The starting design was a nanobody set against the bacterial ribonuclease VapC. All structures and binding effects here were computed, and none was measured in a laboratory.

Target: MIADTTFLIDLEREQRKGRAGPASLWAKKNAAERLKIAWVTAGEFLAGFSDERRREAEEVLETYTILEADEAVRWNWSRLQRWSVQKGSARGENDLWVAALARTQGEMVLSRDRPAFTGLPGVEWEDYSKP

Starting nanobody: QVQLVESGGGLVQPGGSLRLSCAASGFNLIIYIMAWFRQAPGKEREGVSWLSPFSSDTTYVDSVKDRFTISRHNANNTVYLQMNMLKPEDTAIYYCAAVFFGNPDLNRQEDYYWGQGTQVTVSS

Here is the predicted structure of the unmutated complex.
Amino acid sequence: MIADTTFLIDLEREQRKGRAGPASLWAKKNAAERLKIAWVTAGEFLAGFSDERRREAEEVLETYTILEADEAVRWNWSRLQRWSVQKGSARGENDLWVAALARTQGEMVLSRDRPAFTGLPGVEWEDYSKP
Amino acid sequence: QVQLVESGGGLVQPGGSLRLSCAASGFNLIIYIMAWFRQAPGKEREGVSWLSPFSSDTTYVDSVKDRFTISRHNANNTVYLQMNMLKPEDTAIYYCAAVFFGNPDLNRQEDYYWGQGTQVTVSS
């Protein structure tokens, strides 16, 4: 399963506040699963940290498998982008990278961002914020 | 299979040091408070140290403060207890433990996952 930036941010916030929420409760229920993330998701997460907190942020990322793009992922991204333009249904560029990875690997996206992933052809996703 | 496996216990002279390790498998440490407990002969099991899954927030029982240090390495799913300036009263079985960070009562030992324990003996 490939998590997007919404999952990482929500989990970090829940941990920082010491209060369970949708992300940590999902992780508790799925405790044995090591999540995958896109390189762009890692970049987006790191962008929320100052230089002084870099080691803290990198330690969080060590719990994930960071995926890179290859030829198949680039092709799937182009297919999803063409579809979104044809449908008049614009998506974020980084959301399409997450979706392209998921489509290429036959994995689900883990997210609470319903508008980003709903209806993308060949992309399944799970809303961790819904029971 | 969720497992916690301790190692690094042994016999040491007063004033000595030991480093305990706890290897975790089958679950993700980022949502668990990791802890060390100990049980001395004839006594109840007591908490020693707690490590938040977030940041480096740590808590210690007063008797070990400034002598013991809890730490973790997320990449290898391992928690450590560095024990310095060991005293005979530190003699106990040491247990690695984990509890969900959202748990309302950290003193409720039935809510913890437990390791098998490792013996630490401090004697001249």

Numbering runs sequentially along each chain, with no antibody scheme. In CDR1, the binder's Ile30 and Ile31 lay against the target's Leu11, and Asn28 formed a backbone hydrogen bond with target Ala31. Phe54 in CDR2 rested on target Glu12 and Gln15, while Phe100 and Phe101 in CDR3 covered a loop and its flanking helices, from target Glu14 to Lys28. The framework met the target around Glu59 to Thr63. Each step made swaps in the template, meaning the best design so far, and was compared with it.

Step 1, F27R/I31E/Y32T/F100G, was predicted to impair binding severely. The model could not place the variant reliably. Binder positions 27 and 32 had only grazed the target, but Ile31 and Phe100 had supplied substantial nonpolar contact. Losing that is a plausible cause, though no swap was isolated.

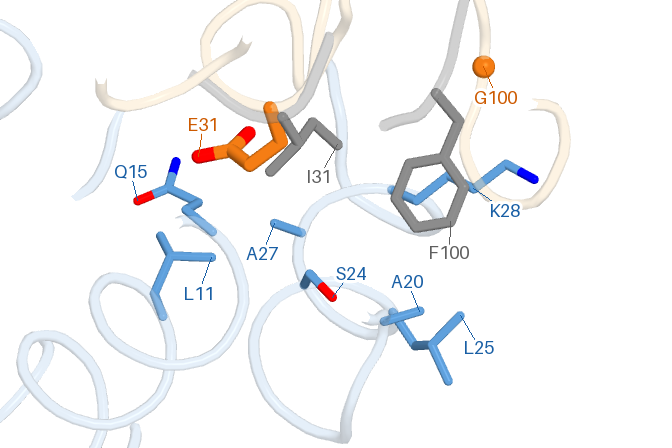
I31E and F100G, overlaid on the earlier pose near target Leu11, Ser24 and Lys28, with old side chains gray, new ones orange and target residues blue. The close-ups each come from a single predicted structure, whose polar contacts are dashed; the text goes by what most predictions agree on, which may be fewer bonds.

Step 2, N28A/F100L/F101L/G102Y, was strongly disfavored by the calculation. Again no dependable pose emerged. Both CDR3 rings became smaller leucines, and a bulky tyrosine replaced a glycine lying near target Ala20, so either lost coverage or crowding could have contributed.

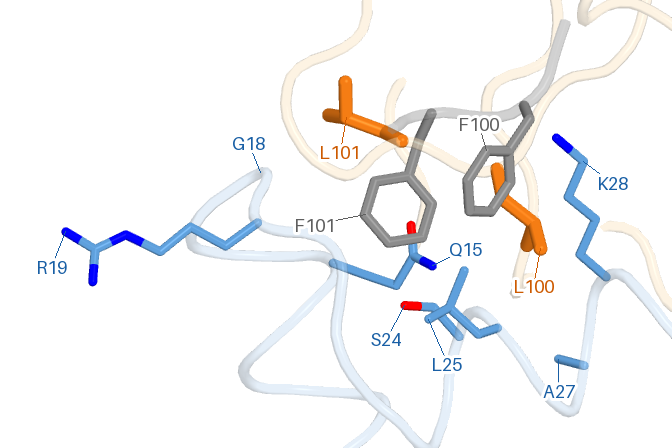
F100L and F101L beside target Gln15, Arg19, Ser24 and Leu25.

Step 3, N103D, was predicted to be harmless, with no real gain either. This CDR3 position made no lasting contact as asparagine or aspartate, so the new charge apparently had little to act on. The template stayed unchanged.

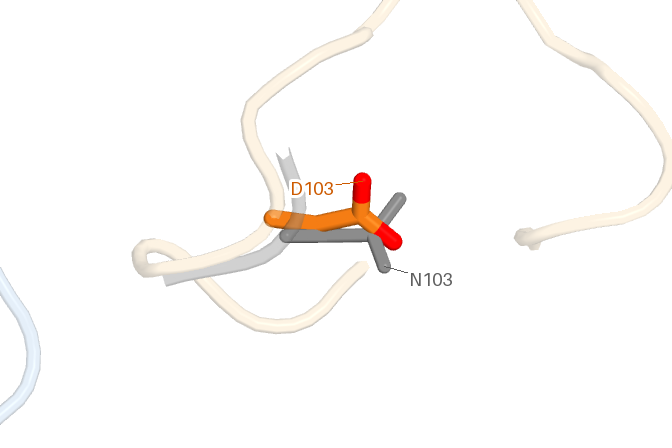
N103D, with no target residue near enough to draw.

With I31T in step 4, the modelled interaction got weaker. The binder's isoleucine had touched target Leu11, Ser24, Ala27 and Lys28, whereas threonine kept only Ser24. The binder's Phe54 and Ala75 also lost contacts. A shorter, more polar side chain probably filled this largely nonpolar site less well.

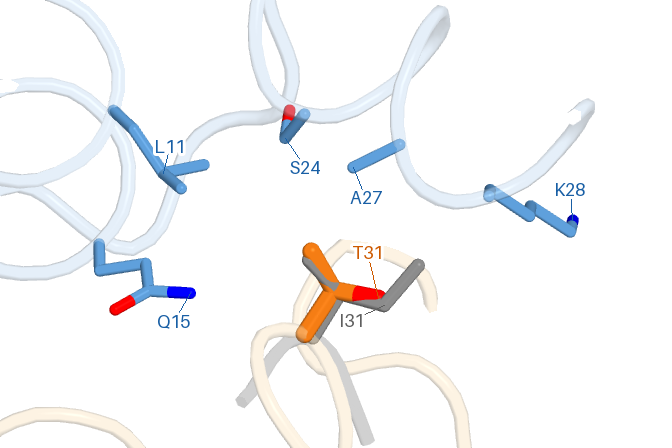
I31T among target Leu11, Ser24, Ala27 and Lys28.

Step 5, I30F/F100G/F101I/G102R, was much less likely to bind, by the model. It enlarged the CDR1 residue touching target Leu11 and Thr63, removed both CDR3 rings and added a charge. Without a trustworthy pose, these effects could not be separated.

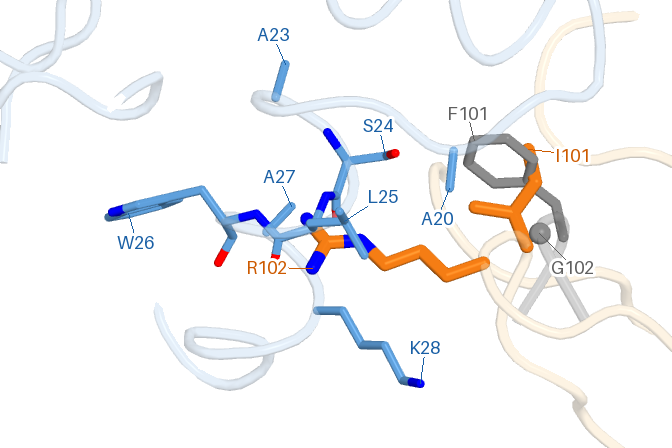
F101I and G102R, overlaid on the earlier pose near target Ala20, Ser24 and Leu25.

F101W, in step 6, was predicted to impair binding. Tryptophan kept phenylalanine's contacts with target Glu14, Gln15, Gly18 to Ala20 and Ser24, and even added a hydrogen bond to Ser24. However, the binder's Ile31 lost touch with that serine. The larger ring may have disturbed nearby packing, so an extra hydrogen bond need not mean a net gain.

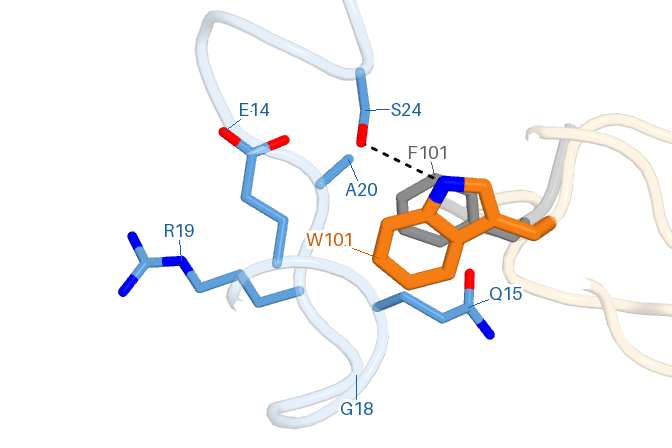
F101W against target Glu14, Gln15, Arg19 and Ser24.

Step 7, F54D, was predicted to be harmful. The CDR2 ring had lain against target Glu12 and Gln15, while aspartate merely brushed target Glu59. Besides giving up that packing, it put a negative charge near acidic residues, which probably added to the cost.

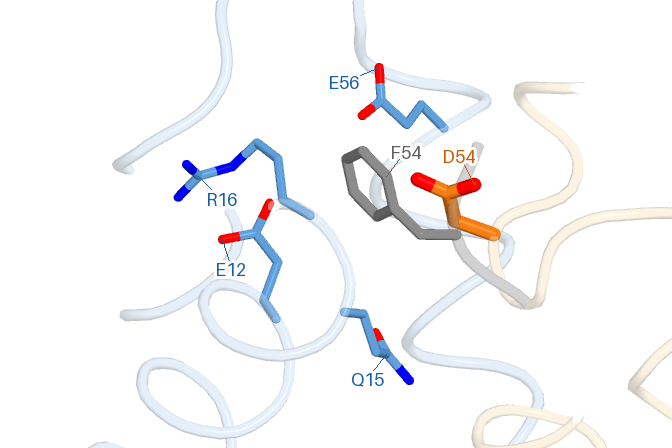
F54D near target Glu12, Gln15 and Glu56.

Step 8, G26P/N28I/Y32F/V99L, was predicted to improve binding, and it became the template. The binder's Pro26 settled on target Ala32 and Glu33, where glycine had made only glancing contact, and Phe32 leaned on target Lys28, which tyrosine had just grazed. Ile28 lost the backbone bond to target Ala31, and position 99 still made no lasting contact.

Elsewhere, the binder's Ser25 gained target Ala31 and its Phe27 gained target Phe7 and Ala27. Its Ile30 lost target Leu11 and a backbone bond to Gln15, and its Ile31 lost target Ser24. CDR1 seemed to have reseated, perhaps helped by proline's rigidity, but the credit belongs to the swaps as a group.

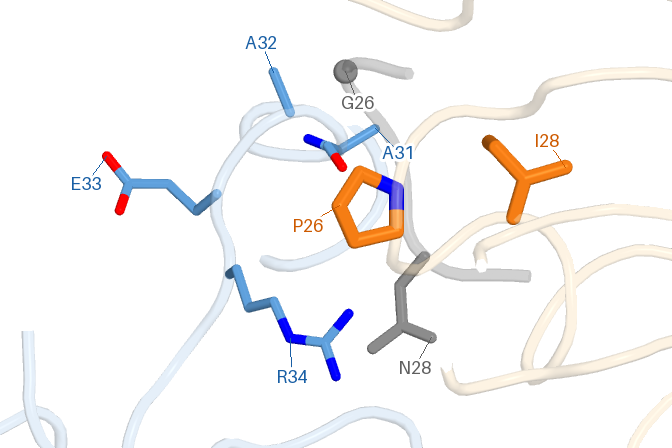
G26P and N28I beside target Ala31 to Arg34, with the old binder overlaid on the new pose.

I30F, in step 9, made the modelled interaction far weaker. Isoleucine had rested on target Thr63, whereas phenylalanine reached Leu11, Gln15 and Val60 and made a backbone bond to Gln15. Its neighbors paid for this: the binder's Ile31 lost its own bond to Gln15, Phe32 left target Lys28 and Phe54 left target Val60. The ring probably pushed them out of position.

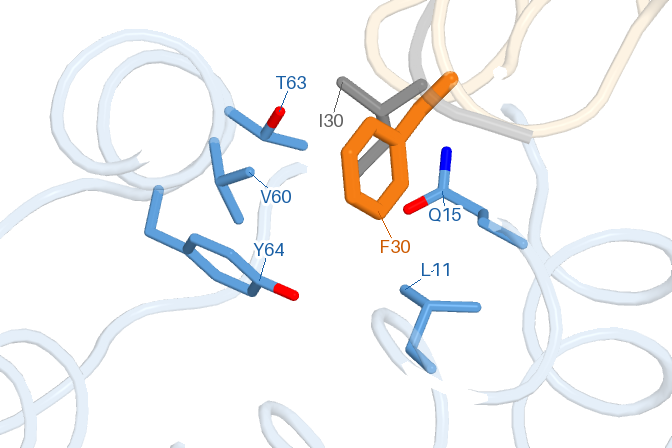
I30F among target Leu11, Gln15, Val60 and Thr63.

Step 10, F100I, was predicted to be very harmful. The binder's phenylalanine had spanned target Ala20, Ser24, Leu25 and Lys28, and this one swap left the model unable to settle on a pose. Isoleucine is also hydrophobic, so the ring's reach and flat shape probably mattered.

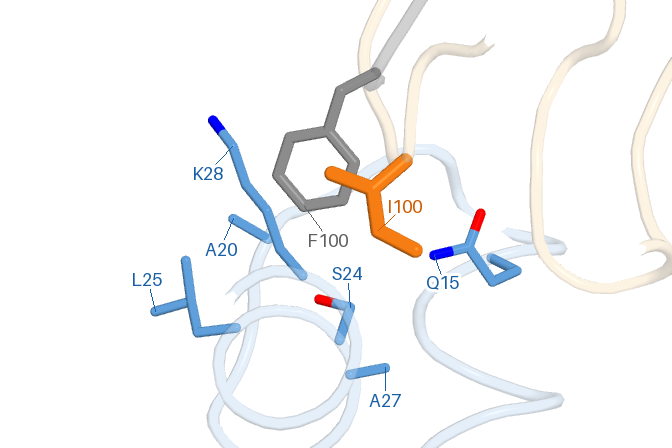
F100I near target Ala20, Ser24, Leu25 and Lys28.

F100V, in step 11, was heavily disfavored by the calculation too, and gave no reliable pose. Valine is shorter still and, like isoleucine, branches close to the backbone. This fits the idea that the target's helix face needed a broad side chain here.

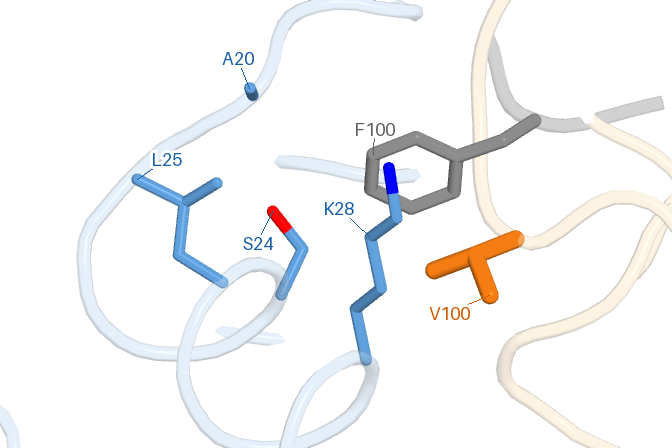
F100V facing target Ala20, Ser24, Leu25 and Lys28.

Step 12, I31T/F32I/P53F/F100Y, was far less likely to bind, by the model. No credible pose was found. It repeated the threonine swap of step 4, removed the ring lying on target Lys28, added bulk near target Gln15 and gave the binder's Phe100 a hydroxyl. The outcome therefore says little about tyrosine alone.

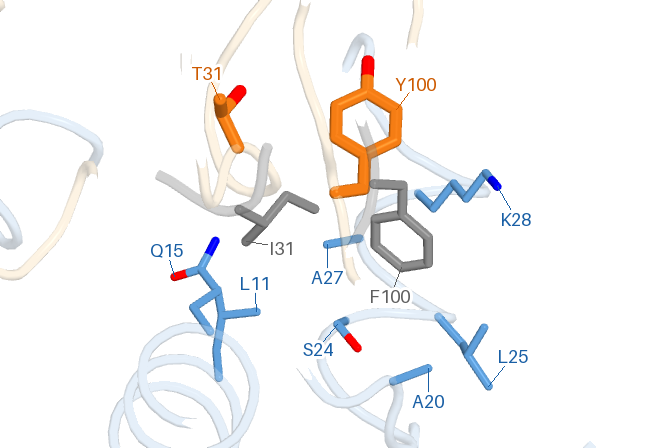
I31T and F100Y near target Leu11, Ser24, Leu25 and Lys28.

Step 13 tried F101W on the newer template, and the modelled interaction again got weaker. Tryptophan touched the same target residues as phenylalanine, this time without a hydrogen bond. The binder's Ile30 regained its backbone bond to target Gln15, but its Ser25 and Phe27 lost the contacts gained in step 8. As before, extra bulk in CDR3 seemed to unsettle CDR1.

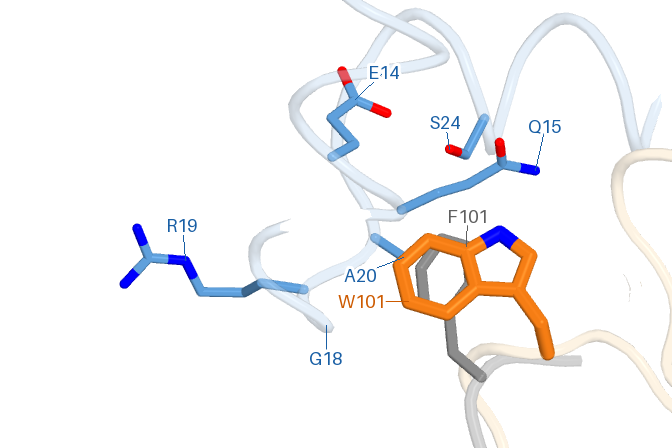
F101W beside target Gln15, Gly18, Arg19 and Ala20.

F27L, in step 14, was favored by the calculation and became the template. The binder's phenylalanine had touched target Phe7, Ala27, Ala31, Leu35, Thr63 and Tyr64. Leucine kept only Ala27, Ala31 and Leu35, but formed a backbone-to-backbone hydrogen bond with Ala31. The binder's Pro26 also gained target Arg34, and its Ile28 closed onto Ala31. The smaller side chain probably let CDR1 lie more snugly on this target loop.

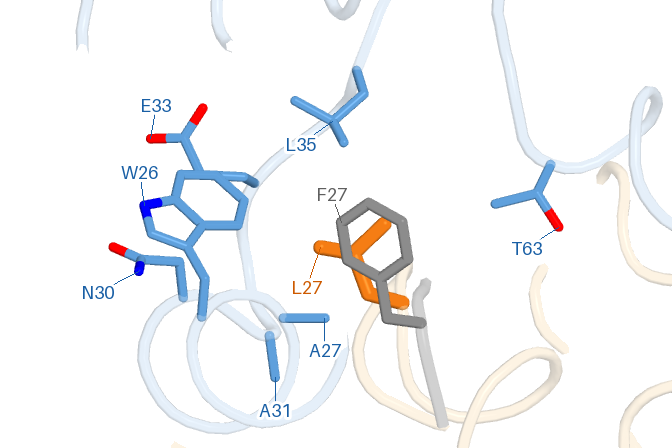
F27L among target Ala27, Ala31, Leu35 and Thr63.

Step 15, I31D, was predicted to impair binding drastically. The binder's isoleucine had lain on target Ala27 and Lys28, with its backbone bonded to Gln15, and aspartate yielded no reliable pose. Although a lysine was close, the site apparently wanted nonpolar contact, and burying a charge is costly. That agrees with the milder predicted loss from threonine.

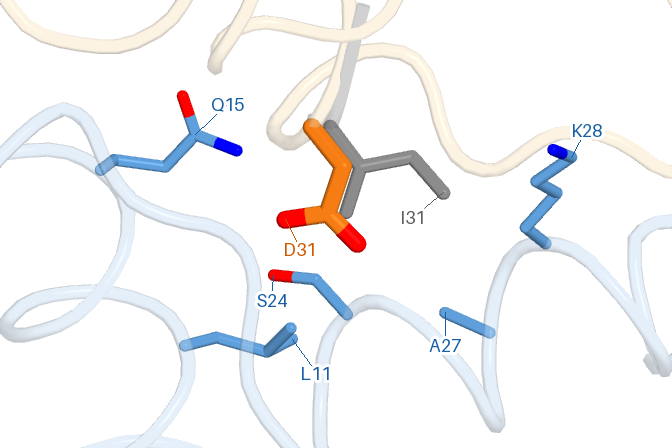
I31D, overlaid on the earlier pose near target Gln15, Ala27 and Lys28.

F101I, in step 16, was disfavored by the calculation. Isoleucine held target Glu14, Gln15 and Arg19 but no longer reached Gly18, Ala20 or Ser24. The binder's Ile30 and Ile31 regained target Leu11, and Ile31 also Ser24, without making up the difference. With tryptophan apparently too large and isoleucine too small, phenylalanine looked the best fit of those tried.

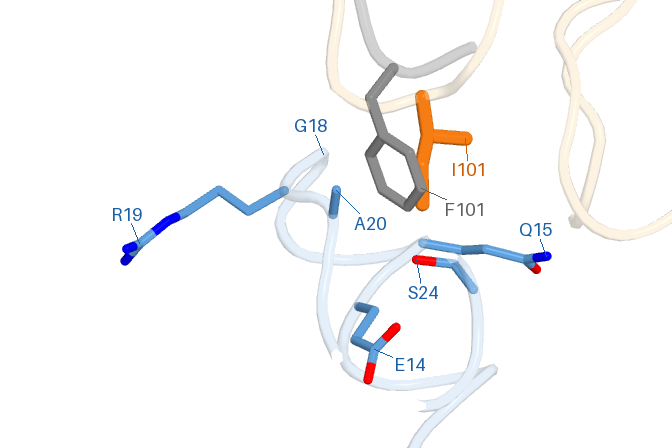
F101I near target Glu14, Gln15, Arg19 and Ala20.

Step 17, P26Y, made the modelled interaction much weaker. Proline had touched target Ala32 and Arg34, and tyrosine kept only Ala32. The binder's Ser25 lost target Ala31, while Leu27 lost both target Ala27 and its backbone bond to Ala31. New contacts by the binder's Ile28 and Ile31 did not compensate. Proline may have been holding CDR1 in the shape that this bond required.

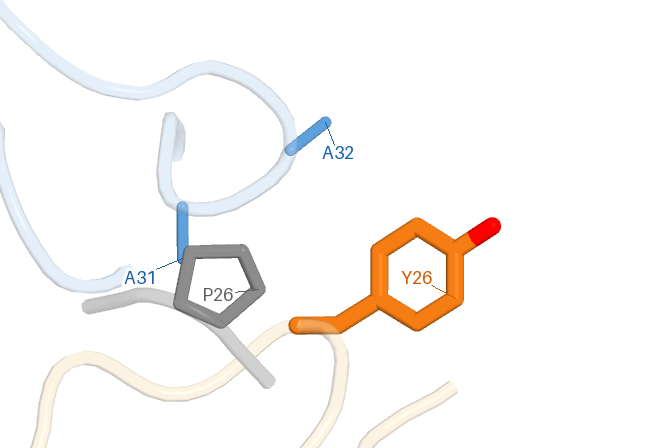
P26Y beside target Ala31 and Ala32, with the old binder overlaid on the new pose.

The best design overall came from step 14 and carried G26P/F27L/N28I/Y32F/V99L. It was predicted to bind far better than the start, with a confidently modelled interface.

Final nanobody: QVQLVESGGGLVQPGGSLRLSCAASPLILIIFIMAWFRQAPGKEREGVSWLSPFSSDTTYVDSVKDRFTISRHNANNTVYLQMNMLKPEDTAIYYCAALFFGNPDLNRQEDYYWGQGTQVTVSS

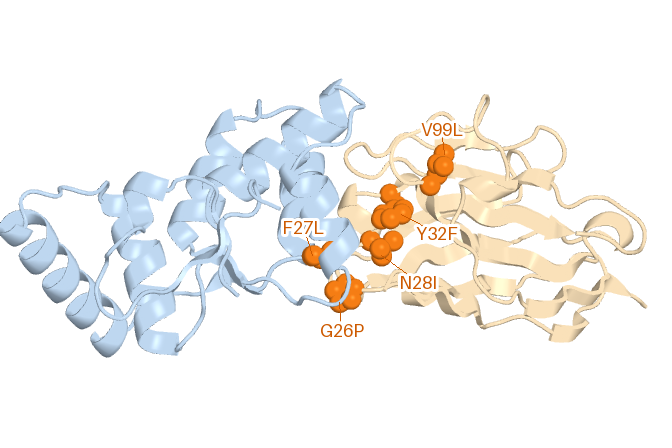
The final complex, with the target pale blue, the binder pale orange and side chains that differ from the start as orange spheres.

Against this target, the predictions favor closely fitted nonpolar side chains. In CDR3, they favor Phe100 over the target's Ser24 and Leu25, and Phe101 along its Glu14 to Ala20 stretch. In CDR1, they favor Pro26 and Leu27 against the target's Ala31 loop, with the backbone hydrogen bond intact, and isoleucines at 30 and 31. In CDR2, they favor keeping Phe54 beside target Glu12 and Gln15. The final model also had the binder's Arg72 in a salt bridge with target Glu59, its Asn74 bonded to that residue's backbone and its Tyr113 hydrogen-bonded to target Lys28, though none of these was varied.

The calculations argue against aspartate at binder positions 31 and 54, threonine at 31, smaller branched side chains at 100 and 101, and extra bulk at 26, 30 and 101. They favor judging a swap by its effect on the whole interface, since a residue's new contacts can come at its neighbors' expense.